# Minibinder variants against fluorescence recovery protein

Target, fluorescence recovery protein: MDVQQVETGNEGIENGWSLEEQAIARKVFDLAYEREIAGLMRWVNEQAGSITQVDDMWRLHDFLSAKRHDLDGKYDFRYPFLVMVFAQLVKEDWLKIPELEGLDPSKRAKISALSKM

Starting minibinder: SLDGLTPAEYAERLFETRKRFLDALEEFLPRILAAAEGGASLADLRARIEAFARDSAAELRRQGYDVEPLGRFIEFHERFVLFEAAERVRARQ

Predicted complex (target, then binder):
């Protein structure tokens, strides 16, 4: 599914995100997601190797279900909310501020400030 | 009440709570920013943003959604909206 932006006549800006910033946003958003998923998969493999009782299985199920909902809510690629999404990802160490290079300095400052709340 | 929820049920409830708030914010944000660009005072904008946050929390609580992680989540977005509104006020001057 590849839905092109149909806002003809606009400079491709979405809620103050230039075309260049949109590309950076997608790149770092996907990078953070890949990092978190890799960590989750490693954790699941470790837990699976430690199962000794059926209750271990139910706890793994409950955690994974909870984690799925957390990820679905956190990784919300809507331009009005991306500053907040990135602030949370920086707070959780899935992104580093230098990786946001290319975003407008005011966006990077907002992300940094909000990540410390 | 969250008493008796499994971790999965709690996480699902939290997801629904955040989604409902973000849907409301998506409607509110362009209106508050247009007011900021249109000459509303910063004091006026702050009062409206604070009311939105308070009313959102109260409504979600009436629907039975959890307050504690909701409170921090709403506070983060309230601060973001304040940043954006203040920026627009400064830019028109």
């Amino acid at each position: 599914m590849d839905v092109q932006q149909v806002e003809t006549g606009n400079e491709g800006i979405e809620n103050g995100w230039s075309l260049e910033e949109q590309a950076i946003a997608r790149k770092v958003f996907d990078l953070a997601y890949e990092r978190e998923i890799a960590g989750l998969m490693r954790w699941v493999n470790e837990q699976a190797g430690s199962i000794t009782q059926v209750d271990d299985m139910w706890r793994l199920h409950d955690f994974l279900s909870a984690k799925r909902h957390d990820l679905d809510g956190k990784y919300d690629f809507r331009y009005p909310f991306l500053v907040m999404v990135f602030a949370q990802l920086v707070k959780e160490d899935w992104l580093k501020i230098p990786e946001l290079e290319g975003l407008d300095p005011s966006k990077r400052a907002k992300i940094s400030a909000l990540s410390k709340m | 009440s969250l008493d008796g929820l499994t971790p999965a049920e709690y996480a699902e409830r939290l997801f629904e709570t955040r989604k409902r708030f973000l849907d409301a914010l998506e409607e509110f944000l362009p209106r508050i920013l247009a007011a900021a660009e249109g000459g509303a005072s910063l004091a006026d904008l702050r009062a409206r943003i604070e009311a939105f946050a308070r009313d959102s929390a109260a409504e979600l609580r009436r629907q039975g959604y959890d307050v504690e992680p909701l409170g921090r989540f709403i506070e983060f977005h309230e601060r973001f909206v304040l940043f954006e509104a203040a920026e627009r006020v400064r830019a028109r001057q």

All structures and binding outcomes here were predicted by computation, and none was measured.

1. The first mutant carried Asp23→Trp in binder helix 1, where the aspartate had formed a salt bridge with target Arg78. Predicted affinity fell sharply, and the starting design remained the running best. The mutant could not be placed reliably on the target, perhaps because a bulky, neutral ring had displaced the arginine's charged partner.

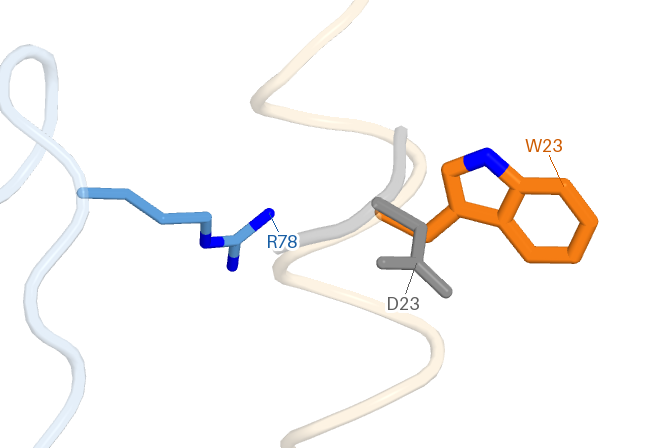
Binder Asp23→Trp beside target Arg78, with the old side chain in gray, the new one in orange and the target in blue. Each close-up shows one of several predicted models, with close polar atoms joined by dashes; the discussion ignores those that don't recur across predictions.

2. Phe80→Asn replaced a helix 3 ring that had rested against target Val83, Met84 and Leu114. This mutant scored far below the starting design. No dependable complex emerged, and a small polar amide was probably a poor cover for those three hydrophobic side chains.

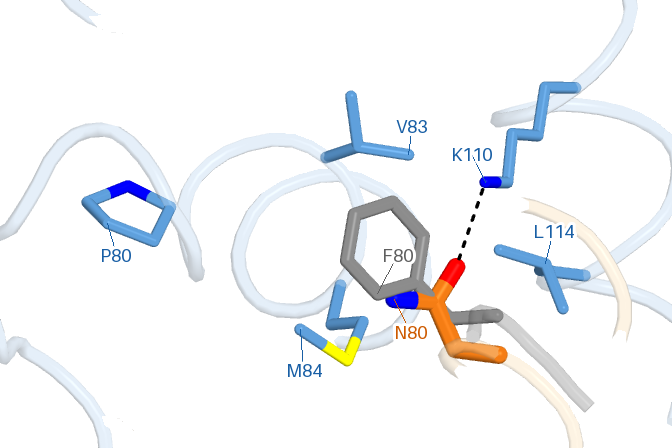
Binder Phe80→Asn with target Pro80, Val83, Met84, Lys110 and Leu114.

3. Glu26→Asp shortened a helix 1 acid that had paired with target Arg78 and touched target Phe81. The result was a predicted loss. Asp26 kept the Phe81 contact but not the salt bridge, suggesting that reach mattered as well as charge. New contacts from binder Phe15 to target His69 and from binder Arg18 to target Asp70 did not compensate.

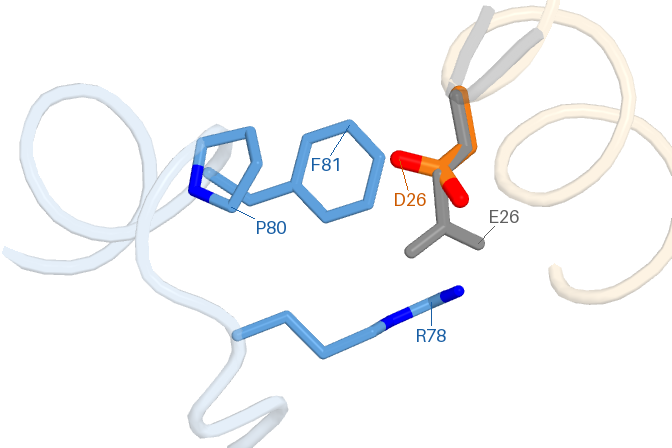
Binder Glu26→Asp with target Arg78, Pro80 and Phe81.

4. Leu22→Val trimmed a helix 1 side chain that had lain against target Phe81. The mutant ranked higher and became the running best. Val22 touched both Arg78 and Phe81 of the target, binder Leu29 and Phe80 also reached Phe81, and binder Arg18 formed a salt bridge with target Asp70. Binder Phe76 lost contact with target Met117. The smaller hydrophobic residue may have let the helices settle more closely around Phe81.

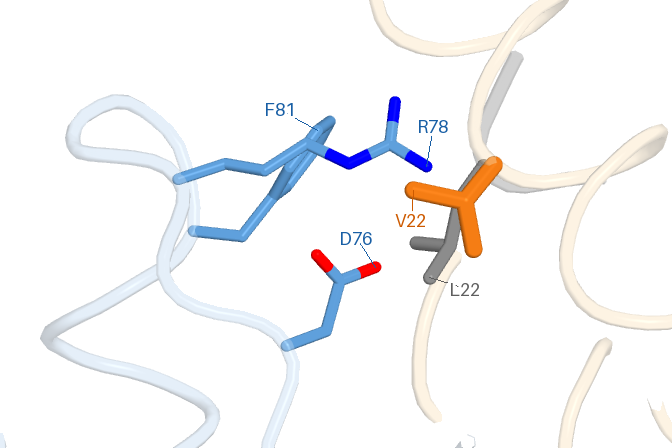
Binder Leu22→Val with target Asp76, Arg78 and Phe81.

5. Arg18→His altered a helix 1 residue that had hydrogen-bonded to the backbone of target His69 and paired with target Asp70. A large predicted loss followed. The binder's position became uncertain, and histidine, shorter and mostly uncharged, probably could not reproduce the arginine's interactions.

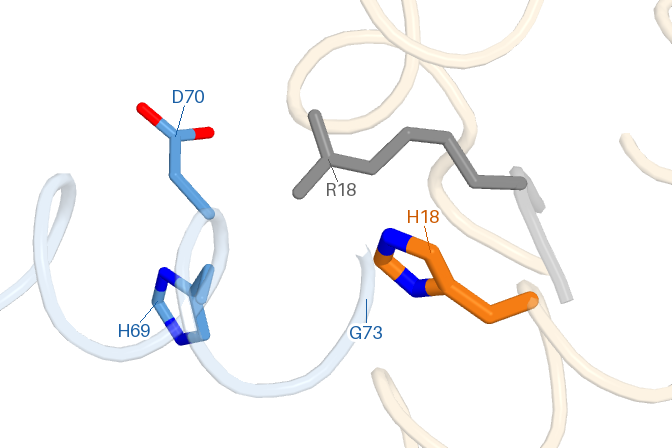
Binder Arg18→His with target His69, Asp70 and Gly73.

6. Arg18→Tyr put a longer aromatic residue in place of the same link to target His69 and Asp70. It ranked far lower than the running best. No reliable arrangement was found. Taken with the histidine result, this suggested that a rigid ring could not stand in for a flexible, positively charged hydrogen-bond donor.

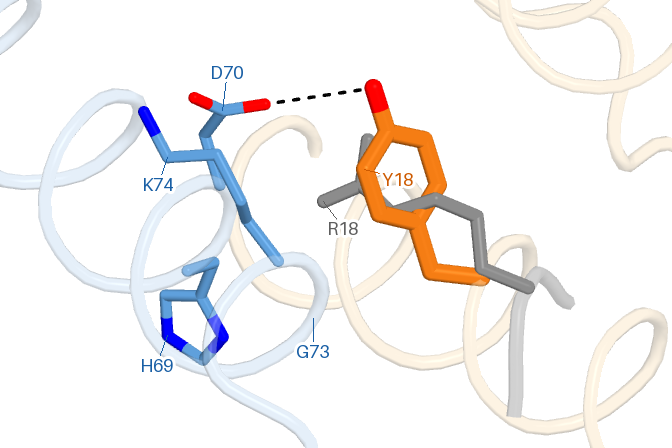
Binder Arg18→Tyr with target His69, Asp70, Gly73 and Lys74.

7. In helix 3, His77→Gln replaced a ring that had touched target Met84. The mutant was predicted to bind much more weakly. Gln77 still met Met84, and binder Glu26 added close contact with target Arg78. However, binder Val22 lost Arg78, and binder Leu29 and Phe80 lost target Phe81. The histidine may therefore have helped to seat the wider interface.

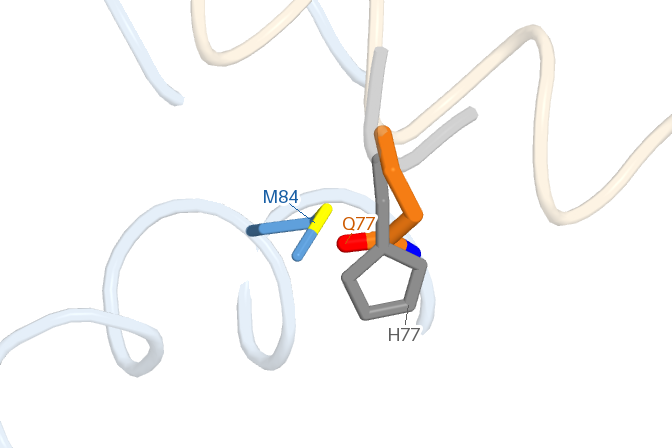
Binder His77→Gln beside target Met84.

8. Glu12→Asp shortened a helix 1 residue that had leaned on target His69. Predicted affinity was essentially unchanged, and the replacement was not kept. Asp12 formed a salt bridge with target Arg68, while binder Arg18 lost its bridge to target Asp70. Binder Arg18 and Phe73 reached target Gly73, and binder Glu26 reached target Pro80. These changes may have roughly cancelled.

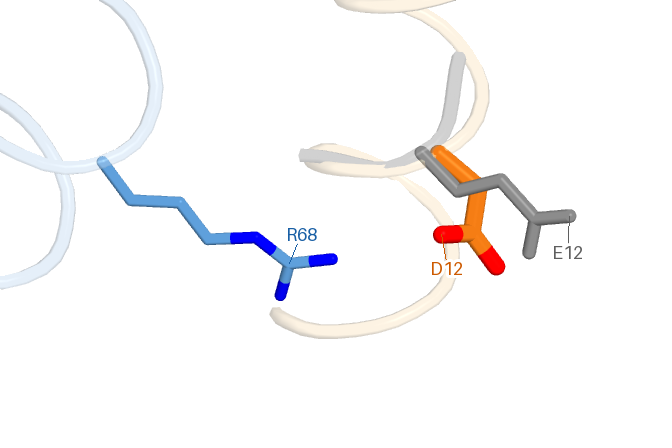
Binder Glu12→Asp beside target Arg68, with the old binder superimposed on the new pose.

9. Phe15→Lys exchanged a helix 1 ring that had contacted target His69, Asp72 and Gly73 for a flexible, positive side chain. Predicted affinity rose, making this mutant, which retained Val22, the running best. Lys15 touched only Asp72, and its charge plausibly suited that acid, although no salt bridge was modelled. Binder Ala11, Arg18 and Glu26 gained contacts with target Arg68, Gly73 and Pro80, respectively. Arg18 lost its bridge to target Asp70, which thus seemed dispensable.

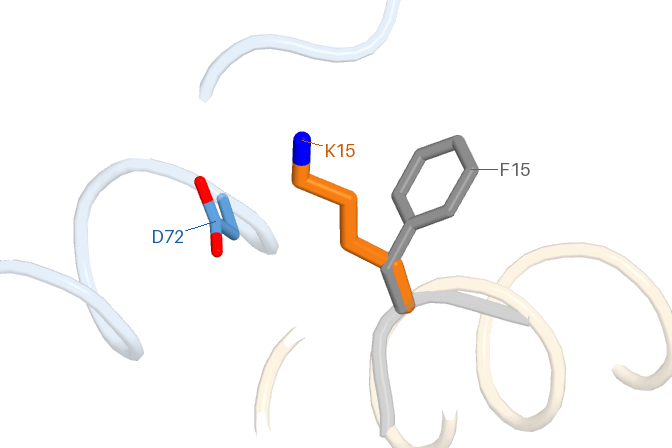
Binder Phe15→Lys beside target Asp72, with the old binder superimposed on the new pose.

10. Glu26→Ser removed the acid that had bridged to target Arg78 and lain against target Pro80 and Phe81. The mutant scored far below the running best. It had no trustworthy binding mode, likely because serine gave up the charge along with even more length than aspartate had.

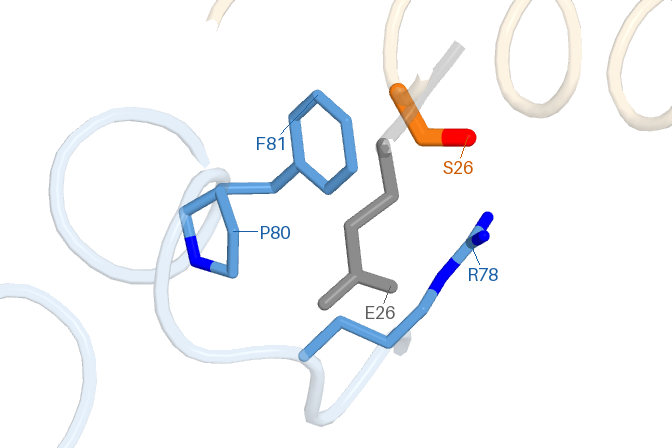
Binder Glu26→Ser with target Arg78, Pro80 and Phe81.

11. Asp23→Asn turned the other salt-bridge partner of target Arg78 into an amide of similar size. The mutant was predicted to bind more weakly. Asn23 held Arg78 through a hydrogen bond, probably an incomplete substitute for the charge pair. A new salt bridge from binder Glu12 to target Arg68 and added contact between binder Arg18 and target His69 did not make up the difference.

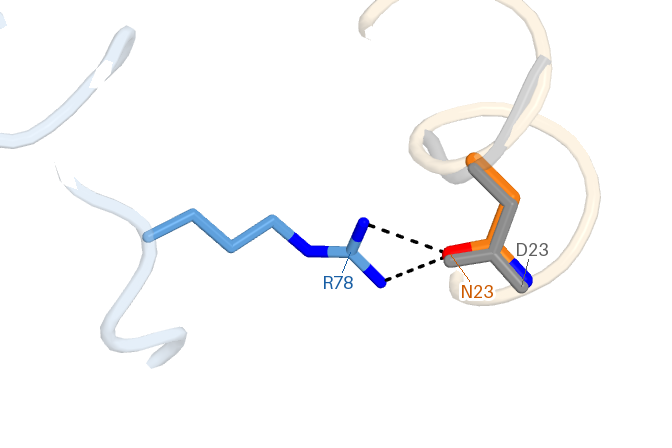
Binder Asp23→Asn beside target Arg78.

12. Phe76→Trp enlarged a helix 3 ring that had sat against target Met84 and Gln88. This brought a predicted gain, and Trp76 joined Lys15 and Val22 in the running best. Tryptophan kept both contacts and added a hydrogen bond to Gln88, a likely benefit of its ring NH. Binder Phe83 also reached target Ala113, and binder Arg79 reached target Met117 while coming near the like-charged target Lys91.

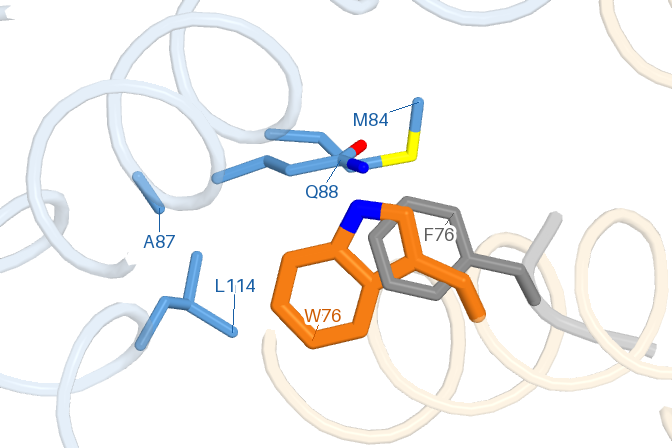
Binder Phe76→Trp with target Met84, Ala87, Gln88 and Leu114.

13. Val22→Asp placed an acid where valine had touched target Arg78 and Phe81. Predicted affinity dropped steeply. The complex could not be modelled with confidence. Despite the nearby arginine, burying a carboxylate against the Phe81 ring was probably costly at a site that had accepted leucine and valine.

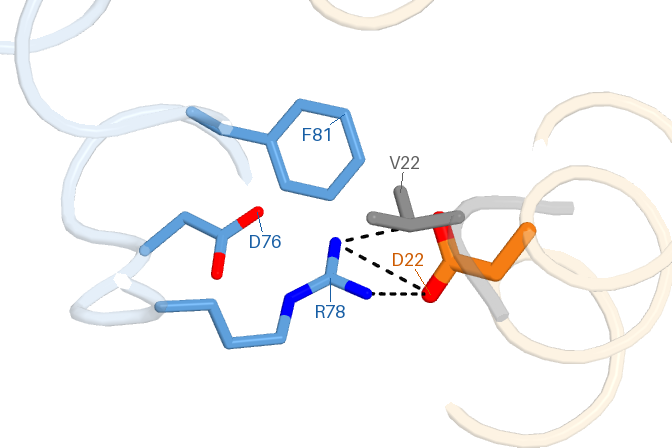
Binder Val22→Asp with target Asp76, Arg78 and Phe81.

14. Glu84→Asp shortened a helix 3 acid that had both lain along target Lys110 and formed a salt bridge with it. The mutant ranked lower. Asp84 kept the bridge but lost the packing, so the extra methylene may have been useful. The loss came even though binder Arg88 no longer sat close to the like charge of Lys110.

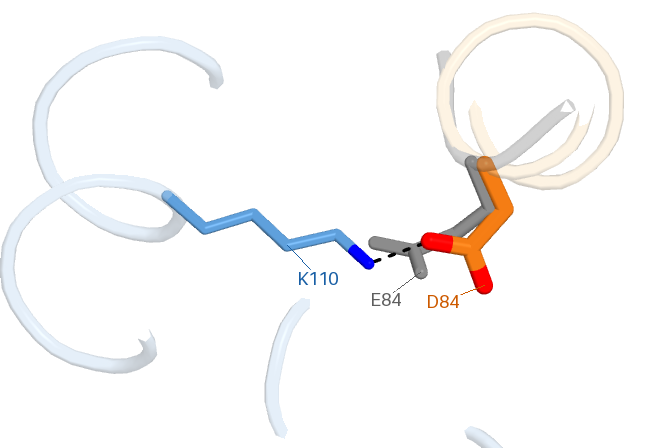
Binder Glu84→Asp beside target Lys110.

15. Phe80→Ile put a branched aliphatic residue in place of the ring contacting target Phe81, Val83, Met84 and Leu114. The predicted loss was large. As with asparagine, no convincing placement resulted, suggesting that hydrophobicity alone was insufficient and that the patch favored a broad, flat ring.

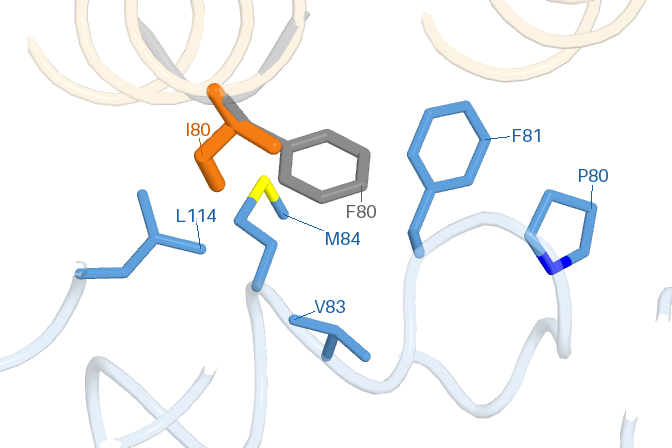
Binder Phe80→Ile with target Pro80, Phe81, Val83, Met84 and Leu114, with the mutant superimposed on the earlier design's pose.

16. Glu87→Asp shortened the other helix 3 acid paired with target Lys110. The mutant scored about level with the running best and was not carried forward. Asp87 kept the salt bridge and also nestled against the lysine, while binder Arg79 gained a hydrogen bond to the backbone of target Met117. Either acid apparently had enough reach here.

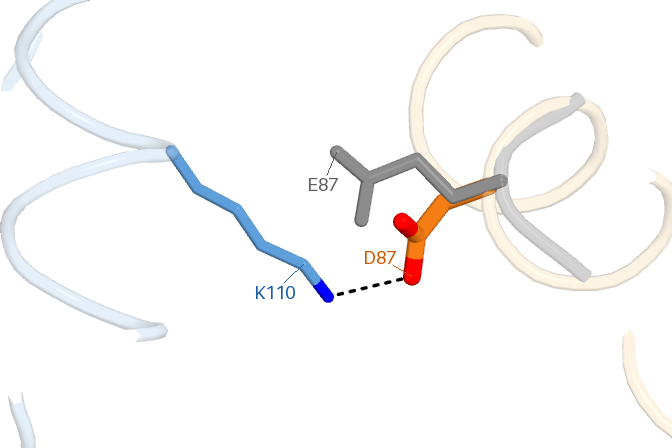
Binder Glu87→Asp beside target Lys110.

The best design overall was mutant 12, which combined Phe15→Lys, Leu22→Val and Phe76→Trp. It ranked far higher than the starting design, and its interface was predicted with confidence.

Final sequence: SLDGLTPAEYAERLKETRKRFVDALEEFLPRILAAAEGGASLADLRARIEAFARDSAAELRRQGYDVEPLGRFIEWHERFVLFEAAERVRARQ

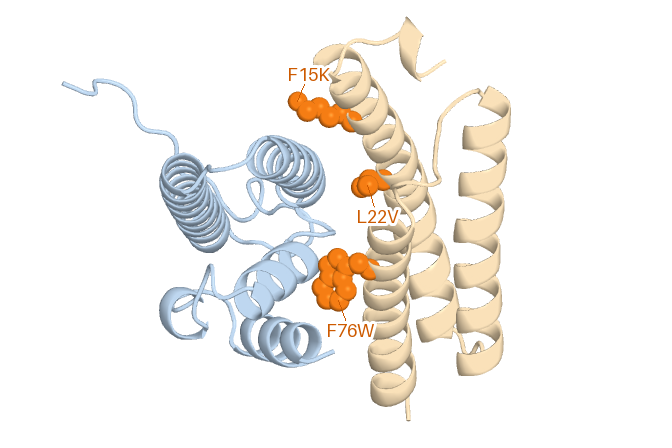
The whole final complex, with the target in pale blue, the binder in pale orange and the side chains that differ from the start as orange spheres.

On binder helix 1, the predictions favored two acids for target Arg78: aspartate at position 23 and the longer glutamate at 26. They preferred a small hydrophobic residue at 22, which joined binder Leu25 and Leu29 around target Phe81. Arginine was favored at 18, where it reached the backbone of target His69, and lysine was preferred over phenylalanine at 15, beside target Asp72.

On helix 3, they favored phenylalanine at 80 for the target patch of Phe81, Val83, Met84 and Leu114, histidine at 77 against Met84, and tryptophan at 76 for packing and hydrogen bonding with target Gln88. Target Lys110 was best served by glutamate at 84 and either acid at 87. The predictions argued against neutralizing the partners of target Arg78, shortening binder Glu26 or Glu84, putting a ring at 18 or an acid at 22, and giving up the rings at 77 and 80.